# A helical minibinder against the sulfur carrier protein CysO

The surface that this binder covers on CysO, a sulfur carrier protein of Mycobacterium tuberculosis, runs from a short helix with exposed isoleucine and proline side chains, across a hydrophobic patch bordered by arginines, to the small residues of the C-terminal tail. Every structure and every effect on binding described here is computed rather than measured.

CysO sequence: MNVTVSIPTILRPHTGGQKSVSASGDTLGAVISDLEANYSGISERLMDPSSPGKLHRFVNIYVNDEDVRFSGGLATAIADGDSVTILPAVAGG

Starting binder, 81 residues: SQPERDFKREMRYLLRKLLSNVDRAAKGEINVSLDTLKEQFDWKMGLIKDVFPDFPSIDVSNMTADELMKAIEKVIDLLSQ

A model of the two together, with the target as the first chain:
């Protein structure tokens, strides 16, 4: 499955300044692994090092405008042409 | 470079929000633990060090709320240089 991933300003140095990039995977977790293969170091900022298999609690990710925490987190299924948005969590800091 | 300038501007904005939240939590206006606020600081410092590997490290583990606020202000100032 091929998707477009929107990159927040604070992560754009990892993608050479790109505001959006292409990635592939059948789940959100696979998409993040594909991102890491192309943009070293990005997965470390998206994933919770103390809770393997979970997104970092200071990051929000949306697939087609739905918060993935309500659709299975990293197990969220990805369809071809889906839009993935990564944002820093702003509430409570 | 433009991506680095954009990063600095956005990170200063996020750090100012964190600074406000430390102050509000210390005053009892919001219910967020100091440890959670320290973790948010550490996450942001990781992002900063990804972009600027020589950026100073700041150990906040034993800081008071006032000390944490001063550390955040210092980081904001360093990102303005």
């Amino acid at each position: 499955m091929n998707v477009t991933v929107s990159i927040p300003t604070i992560l754009r140095p990892h993608t050479g300044g790109q505001k959006s990039v292409s990635a592939s995977g059948d789940t959100l977790g696979a998409v993040i692994s594909d991102l890491e293969a192309n943009y070293s170091g990005i997965s470390e900022r998206l994933m919770d090092p103390s809770s393997p298999g979970k997104l970092h609690r200071f990051v929000n990710i949306y697939v087609n405008d739905e918060d993935v925490r309500f659709s299975g987190g990293l197990a969220t299924a990805i369809a071809d042409g889906d839009s993935v948005t990564i944002l820093p969590a702003v509430a409570g800091g | 470079s433009q991506p680095e300038r954009d990063f600095k501007r956005e990170m200063r904005y996020l750090l100012r929000k964190l600074l406000s939240n430390v102050d509000r939590a210390a005053k009892g206006e919001i219910n967020v633990s100091l440890d959670t606020l320290k973790e948010q600081f550490d996450w942001k410092m990781g992002l900063i060090k990804d972009v600027f590997p020589d950026f100073p490290s700041i150990d906040v583990s034993n800081m008071t709320a006032d000390e944490l606020m001063k550390a955040i202000e210092k980081v904001i100032d360093l990102l303005s240089q």

From the binder's first helix, F7, E10 and L14 gather around CysO I10, while P3 meets CysO G17. From the second, W43 lies against the target's I10, H56, F58, V59 and P88. It is flanked by two salt bridges, from binder E39 to CysO R57 and from binder D50 to CysO R45. Each round mutates the parent, meaning the best design so far.

## The CysO tail and the F58 patch

Round 1 makes N21T in the first helix, where the asparagine only grazes CysO G92 and G93. The mutation is predicted to be severely damaging, and the starting design remains the parent. The variant has no reliable placement on the target. So faint a contact does not explain this, although a β-branched threonine may sit poorly in the helix.

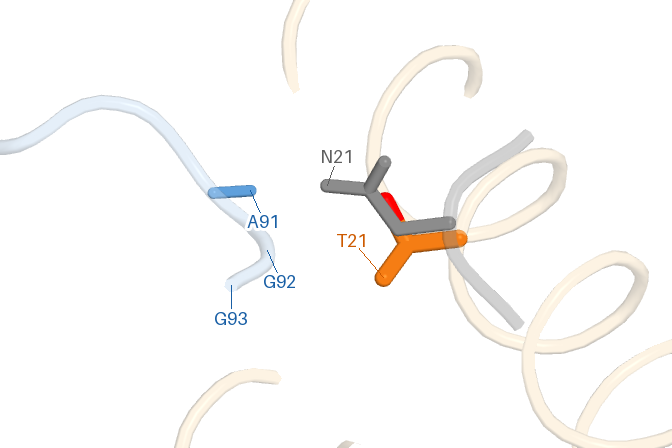
N21T beside CysO A91, G92 and G93, with the old side chain in gray, the new one in orange and target residues in blue. Each close-up shows one of several predicted models, with close polar atoms joined by dashes; the text goes by what most predictions agree on, which may be fewer bonds.

Round 2 combines R24K/T36V/Q40E. R24, in the first helix, has no stable partner on the target. In the second helix, T36 brushes CysO R57 and F58, and Q40 rests on that phenylalanine. The set is predicted to be advantageous and becomes the parent. K24 stays out of contact, V36 packs against CysO F58, and E40 touches the target's F58 and V90 while hydrogen bonding to its A91 backbone. Binder M11 and V32 also pick up CysO I10 and A91, respectively. Better nonpolar packing and a hold on the tail are plausible causes, but no single mutation can take the credit.

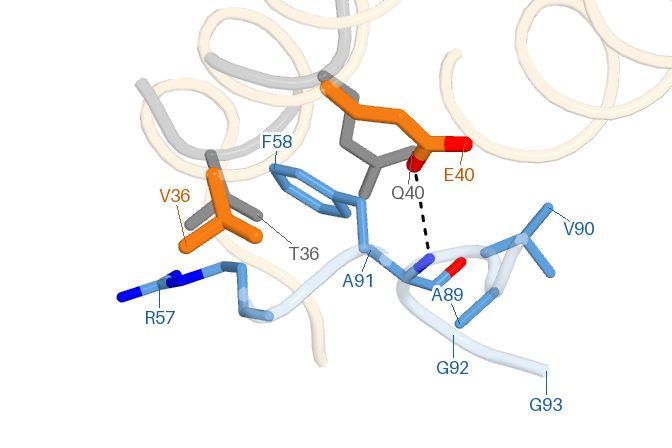
Q40E and T36V with CysO R57, F58 and the tail from A89 to G93.

Round 3 tries F7W/E39F/E40M. F7 covers CysO I10 and P13, E39 pairs with the target's R57 and touches F58, and E40 holds the tail backbone. This combination is predicted to be strongly damaging and is dropped. W7 keeps both partners and adds a hydrogen bond to the CysO I10 backbone, F39 meets CysO H56 and F58, and M40 meets CysO F58 and A91. The added bulk probably cannot repay a lost salt bridge and tail hydrogen bond, particularly as binder W43 also loses its contact with CysO F58.

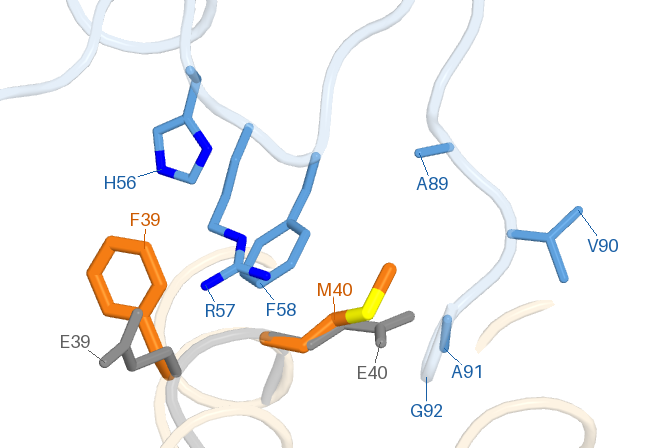
E40M and E39F near CysO H56, R57, F58 and A91.

Round 4 pairs E40Q/N62D, changing the glutamate bonded to CysO A91 and a loop asparagine with no steady contact. The predicted effect is heavily damaging, so the parent stands. Q40 lies against the target's F58 and A91 without the hydrogen bond, and binder M11 and L14 lose CysO I10 and P88, respectively. A carboxylate may be the better acceptor for a backbone NH, though N62D could contribute too.

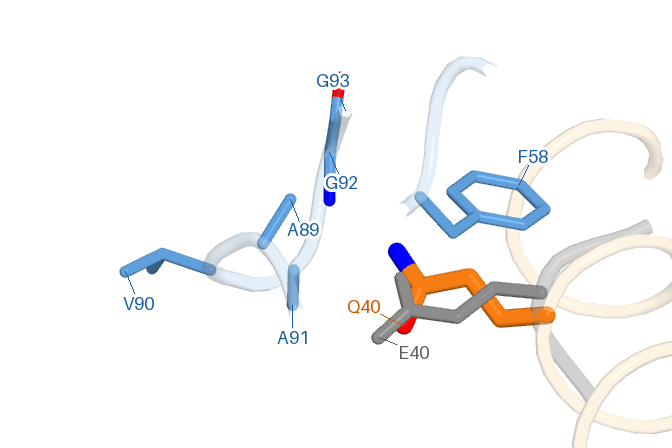
E40Q between CysO F58 and the tail from A89 to G93.

## The P13 edge and the binder's periphery

Round 5 introduces P3I/D77E. In this parent, neither P3 nor the third-helix D77 touches the target consistently. The pair is predicted to be advantageous, and both mutations carry forward. I3 spreads over CysO P13, G16 and G17, while E77 makes no lasting contact. The isoleucine is therefore the likelier contributor, since a proline ring and two glycines offer an accessible surface for an aliphatic side chain.

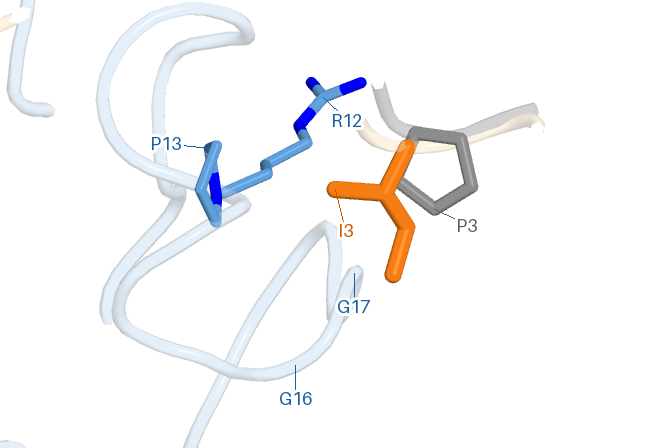
P3I facing CysO R12, P13, G16 and G17.

Round 6 makes A25M/N31D/M63F, at one first-helix position and two loop positions, none in steady contact with CysO. Together they are predicted to be very damaging, and none is kept. No dependable complex emerges, so contacts offer no explanation. A disturbance of the binder's own fold is one possibility.

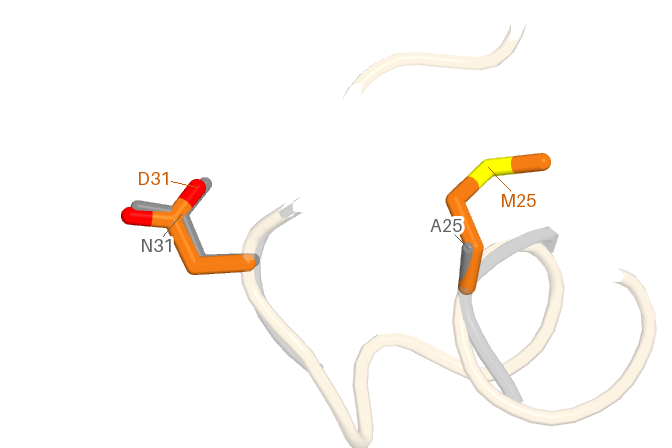
A25M and N31D, with the parent superimposed on the new pose and no target residue near enough to draw.

In round 7 the mutations are I3P/V36T/E40Q, each restoring a starting residue. I3 covers CysO P13, G16 and G17, V36 lies on CysO R57 and F58, and E40 bonds to the tail. The reversion is predicted to be sharply damaging and is discarded. P3 reaches only the target's G17, T36 hydrogen bonds to its R57, and Q40 keeps only its F58. A hydrogen bond that binder N21 makes to the CysO A91 backbone in the parent also disappears. Both ends of the interface seem to loosen at once.

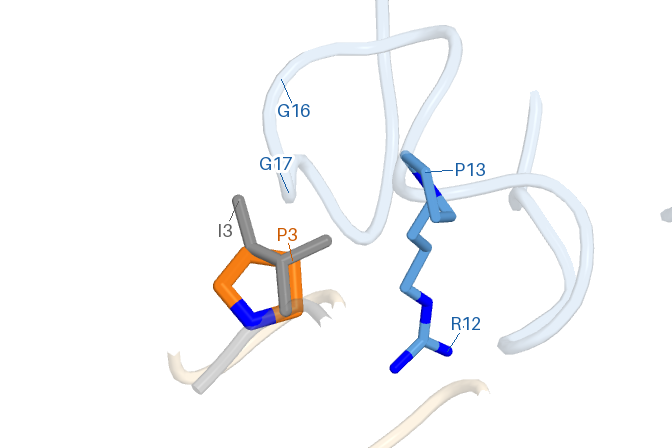
I3P alongside CysO R12, P13, G16 and G17.

Round 8 takes A25M alone, at a position without a target partner. It is predicted to be tolerated, with essentially no change, and the parent keeps its alanine. M25 makes no stable contact either, and binder V32 shifts from CysO A91 to G92. The damage in round 6 thus probably involves N31D, M63F or the combination.

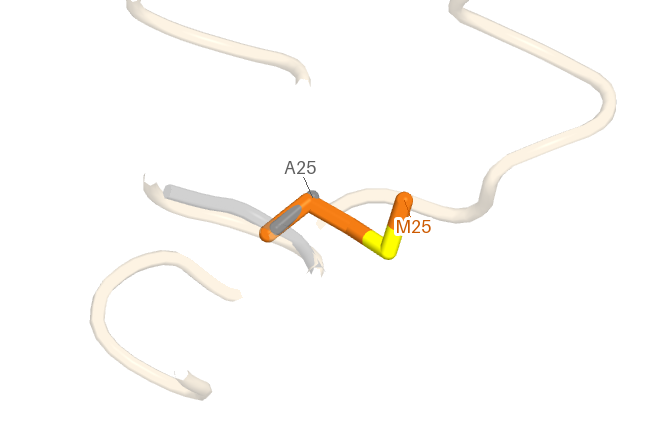
A25M, with no CysO residue within drawing distance.

## The hydrophobic centre and its polar rim

Round 9 brings in N21W/E39Q/D50N. N21 bonds to the CysO A91 backbone, E39 pairs with CysO R57, and D50 engages the target's H14 and R45. The trio is predicted to be badly damaging and goes no further. W21 leans on CysO V90 and A91, Q39 hydrogen bonds to CysO R57 while still touching F58, and N50 scarcely reaches its former partners. The backbone hydrogen bond from binder G46 to CysO R45 is lost too. Neutralizing both acids that pair with arginines is a likely cause, though the bulky tryptophan may share the blame.

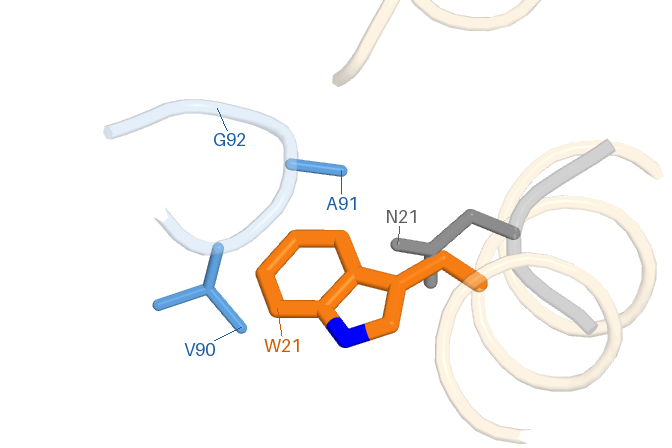
N21W next to CysO V90, A91 and G92.

Round 10 applies V36K/W43M. V36 contacts CysO R57 and F58, while W43 spans the central hydrophobic patch and hydrogen bonds to the CysO R45 backbone. These mutations are predicted to be severely damaging, leaving the parent in place. The binder can no longer be positioned with confidence. Methionine lacks the indole's broad face and NH donor, and lysine would put a positive charge beside the target's R57, so either could be responsible.

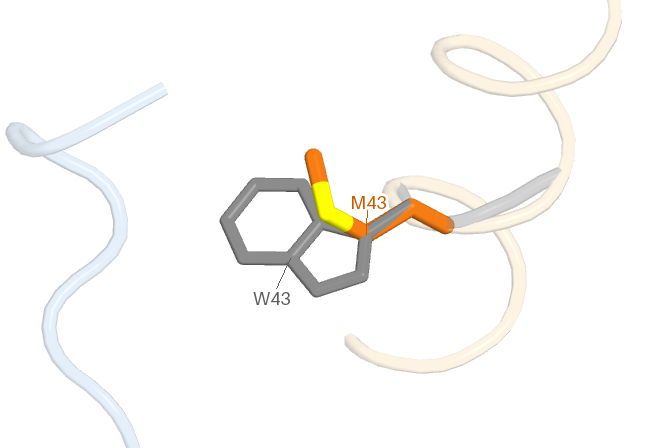
W43M, with the parent overlaid on the new pose and no CysO residue close enough to show.

Round 11 makes E10D/E40Q/L47I. E10 rests on CysO T9 and I10, E40 links the target's F58 and A91, and L47 touches its I10 and R45. Conservative as they look, the changes are predicted to be strongly damaging and are not retained. D10 hydrogen bonds to CysO T9 but leaves I10, and binder W43 loses that isoleucine as well. I47 keeps its partners, and this time Q40 preserves the tail hydrogen bond, so loss of that bond cannot explain every glutamine variant. Poorer coverage of CysO I10 may matter here.

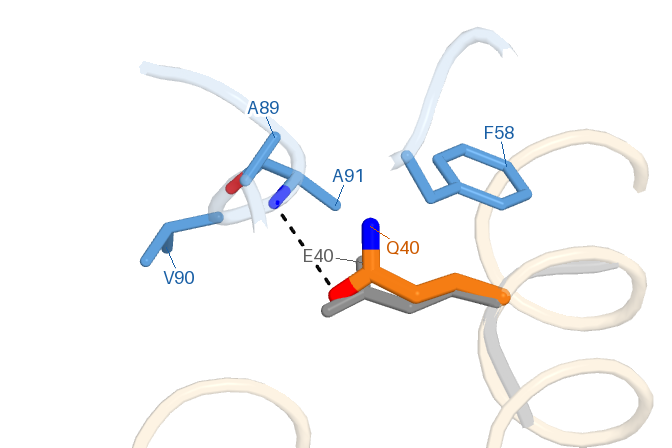
E40Q with CysO F58, A89, V90 and A91.

## From the binder's outer helix to the target's flanks

Round 12 reverses a charge with K74E, at a third-helix site that has no regular contact with CysO. The mutation is predicted to be tolerated but brings no gain, and the parent is unchanged. E74 also stays clear of the target. Binder E40 gains CysO V90, and N21 trades its hydrogen bond for contact with CysO G92, suggesting that this bond is dispensable.

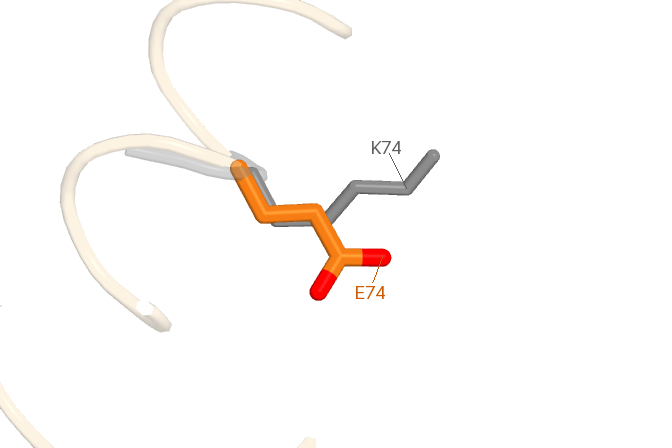
K74E, with no target residue close enough to appear.

Round 13 combines F7Y/N21M/D50N. F7 sits on CysO I10 and P13, N21 bonds to the tail, and D50 holds CysO H14 and R45. The result is predicted to be highly damaging, and the variant is set aside. There is no trustworthy pose to inspect. D50N and a replacement of N21 both recur from round 9, which casts suspicion on each without isolating either or clearing the tyrosine.

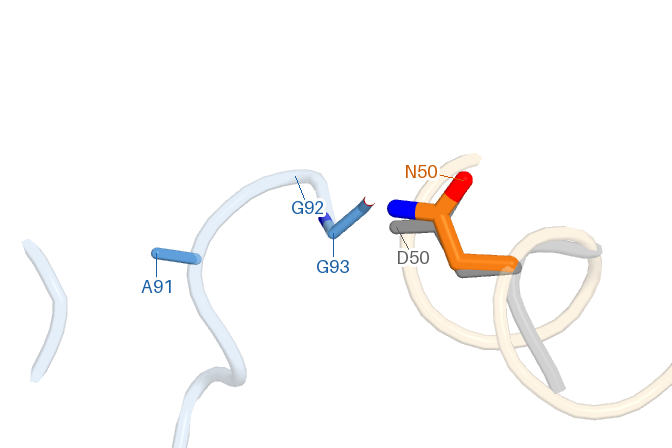
D50N, with the parent superimposed on the new pose and CysO A91, G92 and G93 drawn.

Round 14 makes V36E, replacing the valine that lies against CysO R57 and F58. It is predicted to be slightly advantageous and is kept. E36 packs against CysO A91 and hydrogen bonds to the backbone of the neighbouring G92. Binder E40 gains CysO V90, while N21 loses its tail hydrogen bond. The new hold on the tail appears to narrowly outweigh the contacts given up.

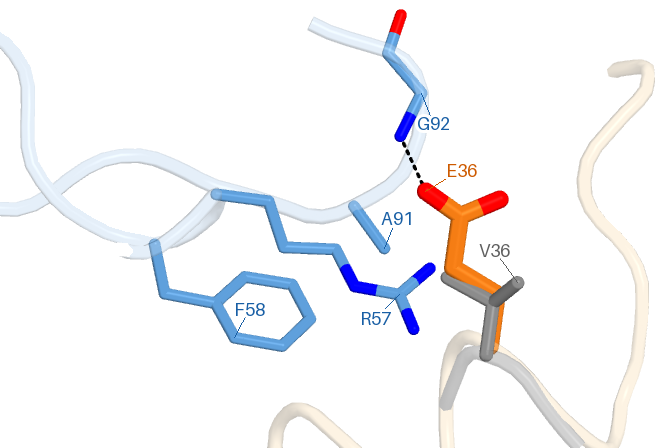
V36E among CysO R57, F58, A91 and G92.

## The whole interface

The best design is the product of round 14, differing from the start by P3I/R24K/T36E/Q40E/D77E. It is predicted to be far better than the starting binder, and its interface is modelled with confidence.

Final sequence: SQIERDFKREMRYLLRKLLSNVDKAAKGEINVSLDELKEEFDWKMGLIKDVFPDFPSIDVSNMTADELMKAIEKVIELLSQ

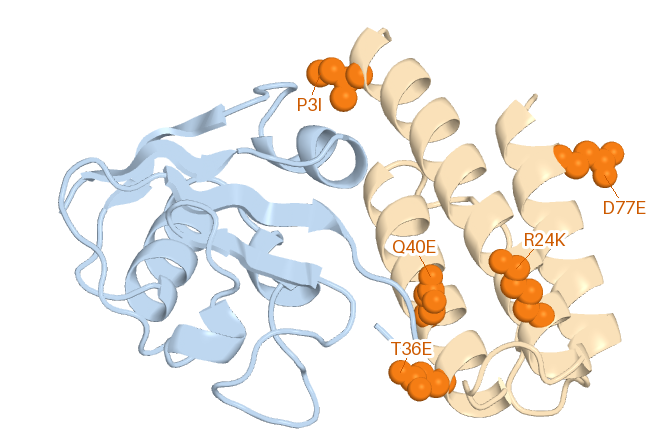
The final complex, with CysO in pale blue, the binder in pale orange and side chains that differ from the start as orange spheres.

The predictions favor a hydrophobic centre built on a large aromatic side chain, binder W43, with F7, E10, M11, L14 and L47 helping to enclose CysO I10. Aliphatic residues at binder positions 3 and 51 cover the target's P13. Around this centre the favored residues are acidic: binder E39 and D50 pair with CysO R57 and R45, and glutamates at 36 and 40 hydrogen bond to the tail backbone. Only the small gain from V36E is isolated, so the other preferences rest on contacts and grouped mutations.

On that evidence, the predictions argue against neutralizing binder positions 39, 40 and 50, shrinking W43, shortening E10, returning to proline at 3 or placing lysine at 36. They also favor leaving N21 alone and treating the binder's loops with care, since a residue can matter even when it makes little contact with CysO.